# Shaping a minibinder against DNA protection during starvation protein 2

The target is the bacterial DNA protection during starvation protein 2: MKTNIGLKDDVRQQITDKLAKLLADEFVLYTKTRNAHYNVEGIDFHSMHLFFQSQYEAIIVDVDAIAERIRHLGHYAPSSLKEYLALTQLSESRDNQGNDSASWIKDLCKDHEAIIIYLRENIDAIDDMHDQGTADFLTGLLEKHEEAAWMLRAHIK

The starting binder is: GSRRERRRRAARRLKEKTREWQMAGFYVGLYGHDDSPRARRAYREYDEAMREFREARAASKRAN

Predicted complex (target, then binder):
Amino acid sequence: MKTNIGLKDDVRQQITDKLAKLLADEFVLYTKTRNAHYNVEGIDFHSMHLFFQSQYEAIIVDVDAIAERIRHLGHYAPSSLKEYLALTQLSESRDNQGNDSASWIKDLCKDHEAIIIYLRENIDAIDDMHDQGTADFLTGLLEKHEEAAWMLRAHIK
Amino acid sequence: GSRRERRRRAARRLKEKTREWQMAGFYVGLYGHDDSPRARRAYREYDEAMREFREARAASKRAN
């Protein structure tokens, strides 16, 4: 049965393309946060191990929600690592070479900030397309990412 | 129906417990209390909420 929710097919496709890029970014960030969780070294290992776990476990909830939103718009969500790497703006390369917590935190914070900027730009664009439901959903994610980035920065002077 | 309401309740609970776990993890990181009863409880409640959400979603899909 075709999707008939008051948005034209081309509009729903444009919104889906924006969400697919976001989904890729979120999944890559999830993976990089797990990398920090596995590979952090130092006297603060155990506490950072748990902190990073709490962060990637929040991110995976958002991954699921974004994929479901794409389905609500009548499209299939990208679901392969190859697709995610082709779509993401994030790099798997690290700017900071150390395994200390500060090095991981700086890398992850930069990624959260890239997603925050992407969300802020697309909330306006999607609202202009009259998909208030998606704009509201993204506003909630924006707030989550702003808080997560703040939590990361709070560990560094 | 009742399946749709169960899914909505499970989703709200997951959102709540995810935030509680994220906050608990944040304080563990800041203060170094890796053995905190609060953090262990928050993680368990998150895990339970995630399990219930997955079950409620699966039950909703079977009905469709």

Every structure and binding effect described here is predicted by computation, not measured.

## Trial 1: G25->L/D34->N/M50->Y

Binder G25 grazes target F51 and S54, loop residue D34 rests on target H46, and M50 skims target I60 and V61. What if they become leucine, asparagine and tyrosine? The predicted loss is large, with no reliable placement on the target. Added bulk may crowd the interface, but no single swap can be blamed.

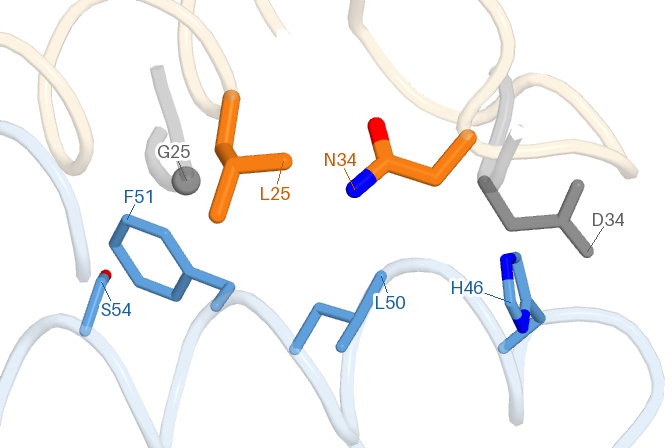
D34->N and G25->L near target H46, L50, F51 and S54, with old side chains gray, new ones orange and target residues blue. Only one of the repeated predictions is pictured each time, with dashes for its possible hydrogen bonds; the text counts only contacts that most of the models share.

## Trial 2: R19->K

Binder R19, on the first helix, forms a salt bridge with target E147. How does lysine compare? It ranks about the same. The bridge persists, suggesting either positive side chain serves, though binder D34 loses touch with target H46.

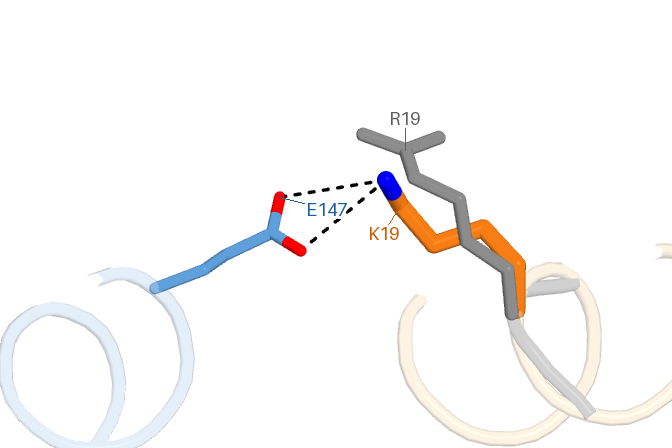
R19->K beside target E147.

## Trial 3: G29->L

Binder G29 lies in light contact with target S47, M48, F51 and H155. What does a leucine do here? It is predicted to diminish binding sharply, leaving no dependable complex. Glycine probably lets the first helix approach more closely than leucine allows.

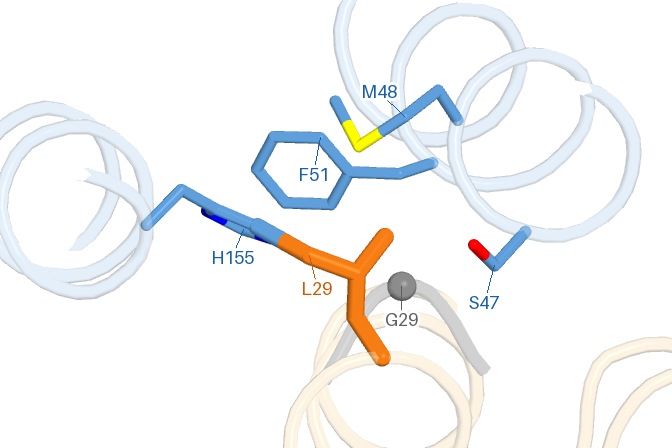
G29->L among target S47, M48, F51 and H155.

## Trial 4: D34->E

Binder D34 leans on target H46. Does a longer acid make a difference? Predicted binding is essentially unchanged. Glutamate keeps both the charge and the contact, so the extra length seems to add little.

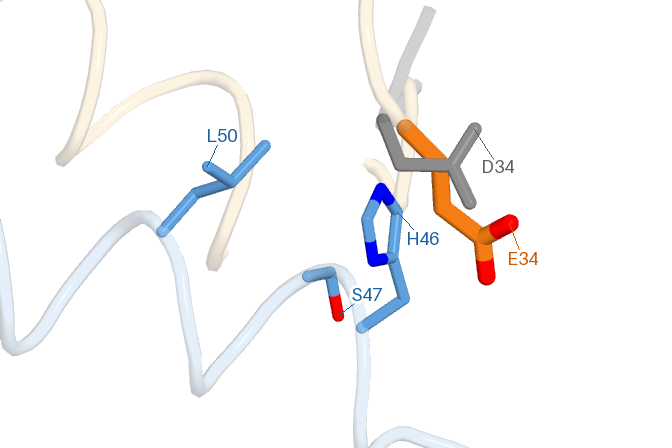
D34->E near target H46, S47 and L50.

## Trial 5: R19->A/Y46->H/R57->N

Binder R19 pairs with target E147, and binder R57 with target D64 and E68. Binder Y46 lies against target E57 and hydrogen-bonds to its backbone. What follows when all three are shortened? The design is expected to be a much weaker binder, and its position is uncertain. Removing two positive charges that face acids is a plausible cause, though the tyrosine swap may also matter.

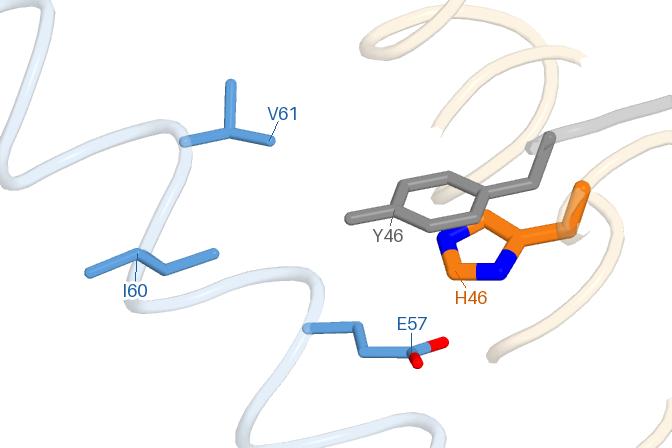
Y46->H near target E57, I60 and V61.

## Trial 6: M23->Q/G25->A/L30->M

Binder M23 meets target M151, and G25 brushes target F51 and S54. Binder L30 touches target A154 and H155, with a backbone hydrogen bond to the latter. How do glutamine, alanine and methionine fare together? They rank far worse and yield no trustworthy arrangement. Polarity at 23, crowding at 25 or altered shape at 30 could each contribute.

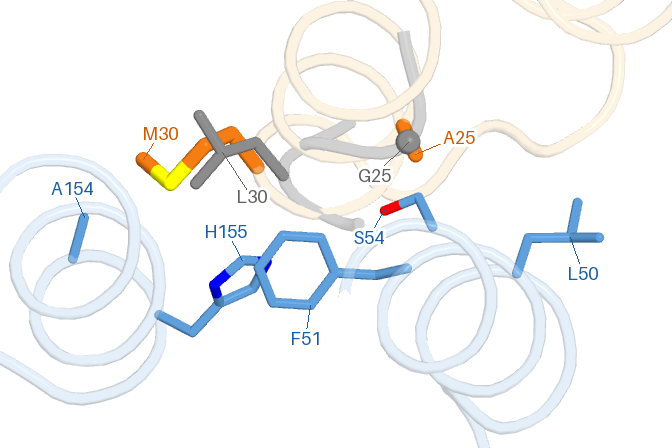
L30->M and G25->A near target F51, S54, A154 and H155.

## Trial 7: R7->K

Early in the first helix, binder R7 makes a salt bridge with target E68. What changes with lysine? There is no clear predicted gain or loss. Lysine forms the same bridge, so charge appears to matter more than shape.

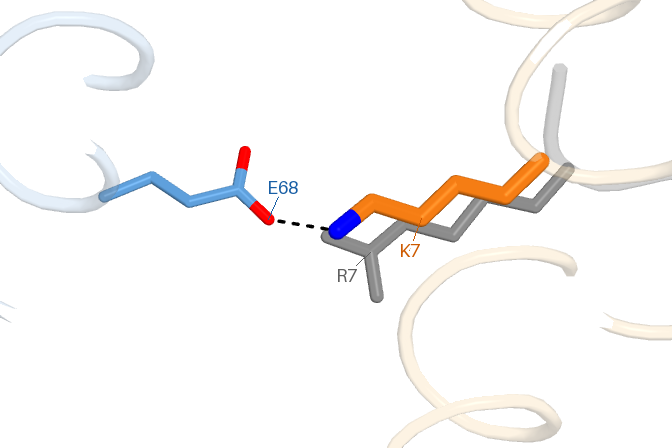
R7->K beside target E68.

## Trial 8: D34->Y

Binder D34 still sits against target H46. What happens with an aromatic ring in this loop? The swap is predicted to boost binding, and this becomes the running best. Y34 touches target S47 as well as H46, probably because a ring offers more surface than either acid.

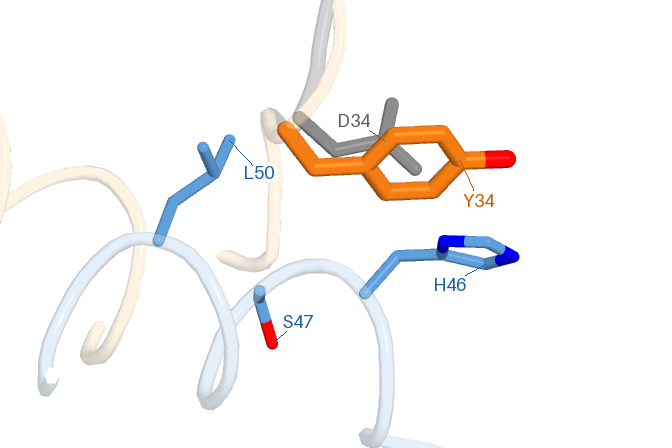
D34->Y near target H46, S47 and L50.

## Trial 9: F26->D

Binder F26 nestles among target F51, W150, M151, A154 and H155. How does aspartate fare there? The predicted loss is severe, and no credible complex emerges. A small charged group likely cannot replace a ring in this largely nonpolar pocket, where it would have to shed water.

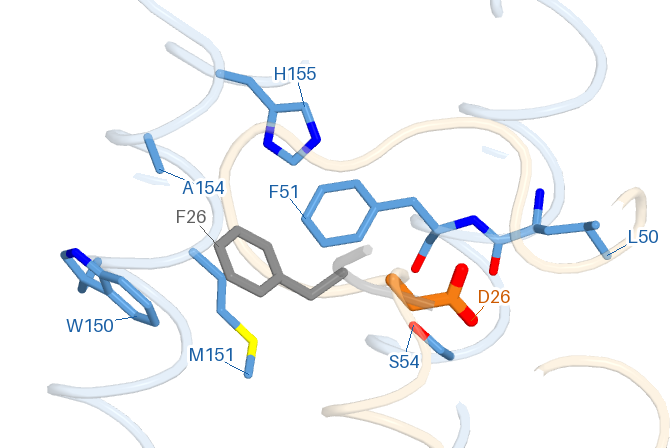
F26->D laid onto the earlier design's pose, near target F51, W150, M151, A154 and H155.

## Trial 10: Y43->R

On the second helix, binder Y43 contacts target E57. What does arginine bring? The design is expected to be a much stronger binder and becomes the running best, keeping Y34.

Yet R43 has no lasting contact with the target. Elsewhere, binder H33 reaches target D44, Y46 hydrogen-bonds to the backbone of target L50, and W21 trades its hydrogen bond to target E57 for packing. Binder R7 lets go of target E68, and F26 of target F51. The binder seems to settle differently, but the contacts do not explain the size of the gain.

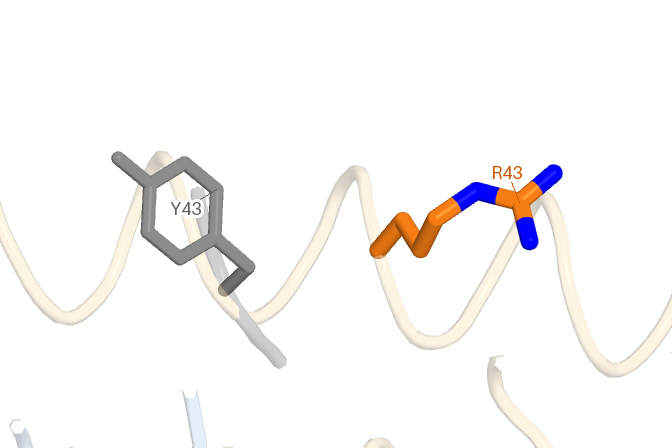
Y43->R with the old binder laid onto the new pose, and no target residue close enough to draw.

## Trial 11: Q22->I

Binder Q22 lies against target A58 and M151. Given those nonpolar neighbours, how does isoleucine do? It ranks far worse, with no settled position on the target. Branching next to the backbone may fit poorly where slender glutamine can bend.

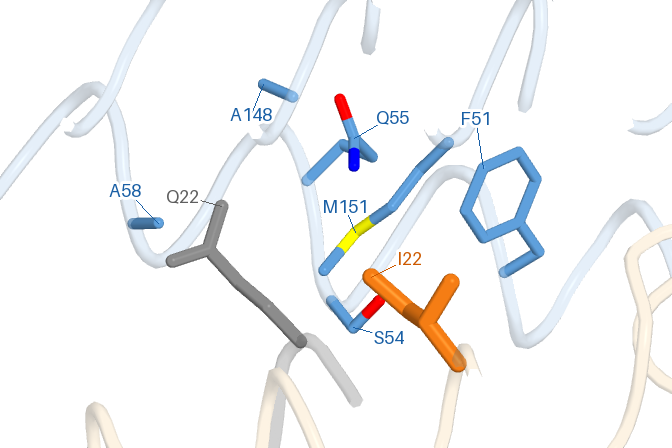
Q22->I laid onto the earlier design's pose, near target Q55, A58, A148 and M151.

## Trial 12: M50->K

Binder M50 now just grazes target Q53. Does a positive charge matter here? The ranking hardly moves, and the swap is not kept. Lysine touches Q53 just as lightly, which suggests a tolerant position at the rim.

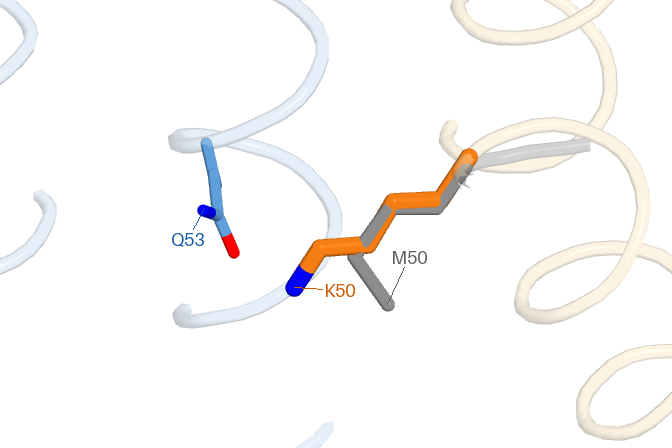
M50->K beside target Q53.

## Trial 13: F26->W

In the running best, binder F26 contacts target W150, M151, A154 and H155. What about a larger aromatic? Tryptophan is predicted to diminish binding greatly, and its placement is unreliable. Taken with the aspartate result, this suggests that the pocket selects for size as well as nonpolar character.

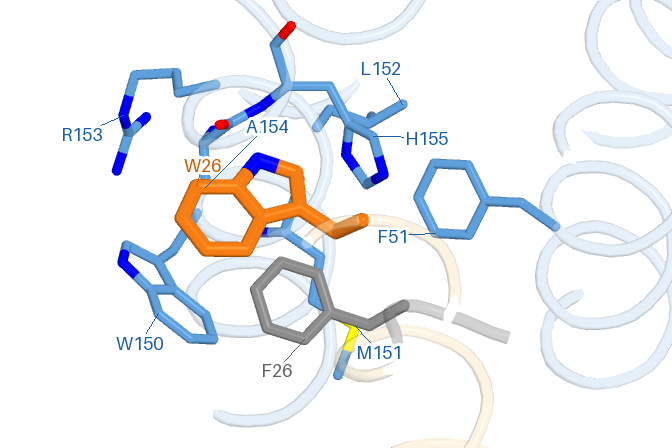
F26->W laid onto the earlier design's pose, near target W150, M151, A154 and H155.

## Trial 14: Q22->V

Binder Q22 still touches target A58 and M151. How does valine, smaller than isoleucine, compare? It brings a large predicted loss and no convincing complex. Both replacements branch near the backbone, suit helices less well and lack an amide, so any of these traits could be responsible.

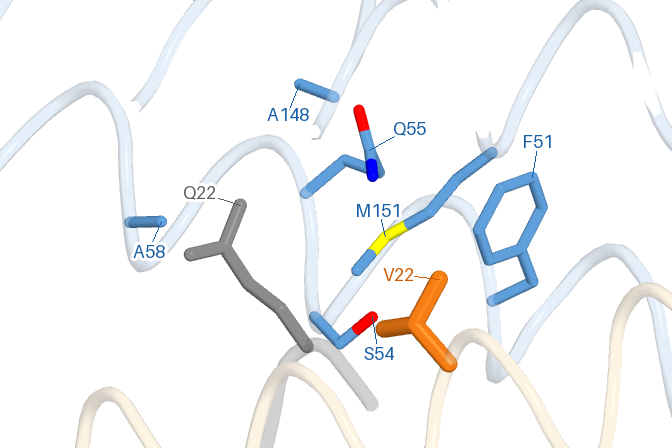
Q22->V laid onto the earlier design's pose, near target Q55, A58, A148 and M151.

## Trial 15: W21->Y/R43->Y/M50->K

Binder W21 covers target Q53, S54 and E57, R43 has no stable partner, and M50 brushes target Q53. What comes of two tyrosines and a lysine? The combination ranks better and becomes the running best.

Y21 lies against target S54 and E57 and hydrogen-bonds to E57. The restored Y43 now meets target H46 and L50, while K50 skims target Q53 and E57. Binder V28 gains contact with target S47, and binder R54 replaces R57 as the salt-bridge partner of target E57. The new hydrogen bond and ring contacts may both help. M50->K alone was neutral, but neither tyrosine is tested separately here. Arginine at 43 is evidently dispensable in this combination.

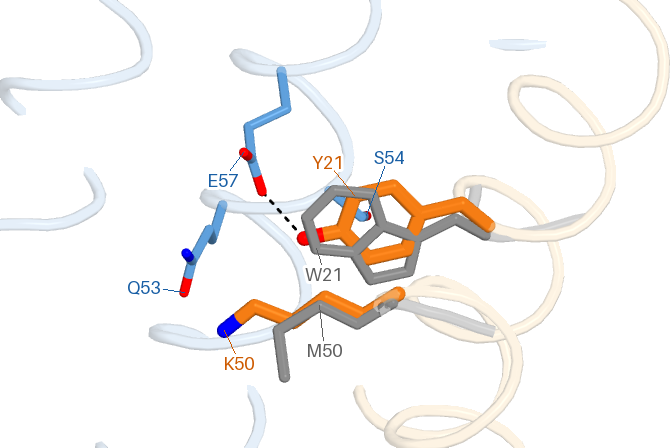
W21->Y and M50->K near target Q53, S54 and E57.

## Trial 16: M23->A/H33->F/K61->E

Binder M23 rests on target M151, H33 touches target D44, and K61 lies at the edge of target D64. What do alanine, phenylalanine and glutamate do? The design is expected to be a far weaker binder, with no well-defined placement. Lost nonpolar contact, a greasy ring beside an acid and repulsion between like charges are all possible causes.

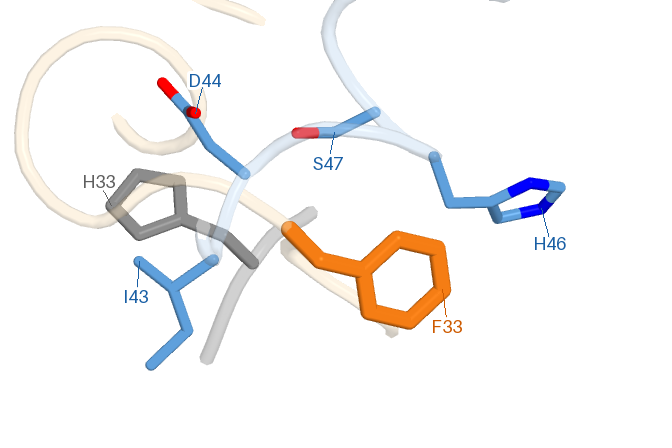
H33->F laid onto the earlier design's pose, near target I43, D44, H46 and S47.

## Trial 17: G25->A

Binder G25 lightly touches target F51 and S54. What does one added methyl group do by itself? It ranks worse. A25 presses on target F51, and binder F26 gains contact with F51 and a backbone hydrogen bond to target H155. However, binder Y46 loses its hydrogen bond to the backbone of target L50. Even a methyl may nudge the binder out of place, consistent with the earlier losses in combinations that enlarge G25.

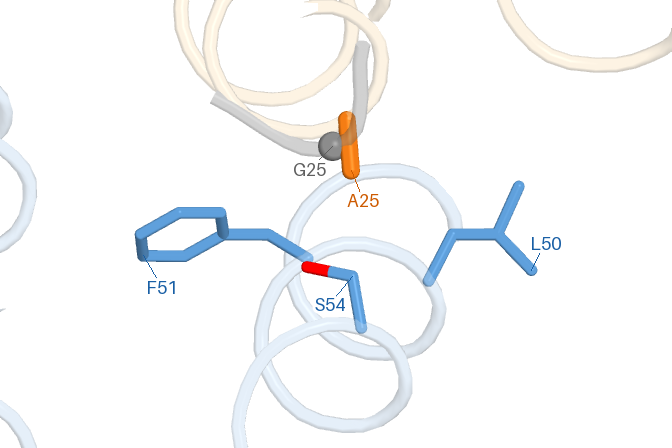
G25->A near target L50, F51 and S54.

## What the target wants from a binder

The overall best is the design from trial 15, which differs from the start by W21->Y/D34->Y/M50->K. It ranks far better than the start, and its interface is predicted with confidence.

Its sequence is: GSRRERRRRAARRLKEKTREYQMAGFYVGLYGHYDSPRARRAYREYDEAKREFREARAASKRAN

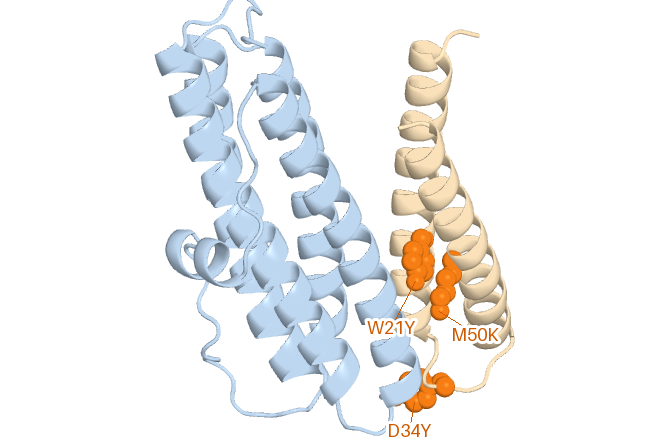
The final complex, with the target pale blue, the binder pale orange and side chains that differ from the start as orange spheres.

On the binder's first helix, the predictions favor phenylalanine at 26 against target W150, M151, A154 and H155, glutamine at 22 against target A58 and M151, and glycines at 25 and 29 near target F51. Binder L14, M23, V28 and L30 add nonpolar contact, though none is tested alone.

The best design also sets tyrosines at binder 21, 43 and 46 along target H46, L50, S54 and E57, with binder F53 against target E57 and V61. Tyrosine at 34 helps when introduced, although it is not among the final contacts. Positive side chains suit the target's acids: binder R19 pairs with E147, R54 with E57 and R57 with D64. Lysine does as well as arginine at 19, and position 50 accepts methionine or lysine.

The predictions argue against enlarging binder G25 or G29, putting aspartate or tryptophan at 26, or placing isoleucine or valine at 22. More tentatively, since these swaps come only in combinations, they discourage replacing M23 or removing positive charges that face the target's acids.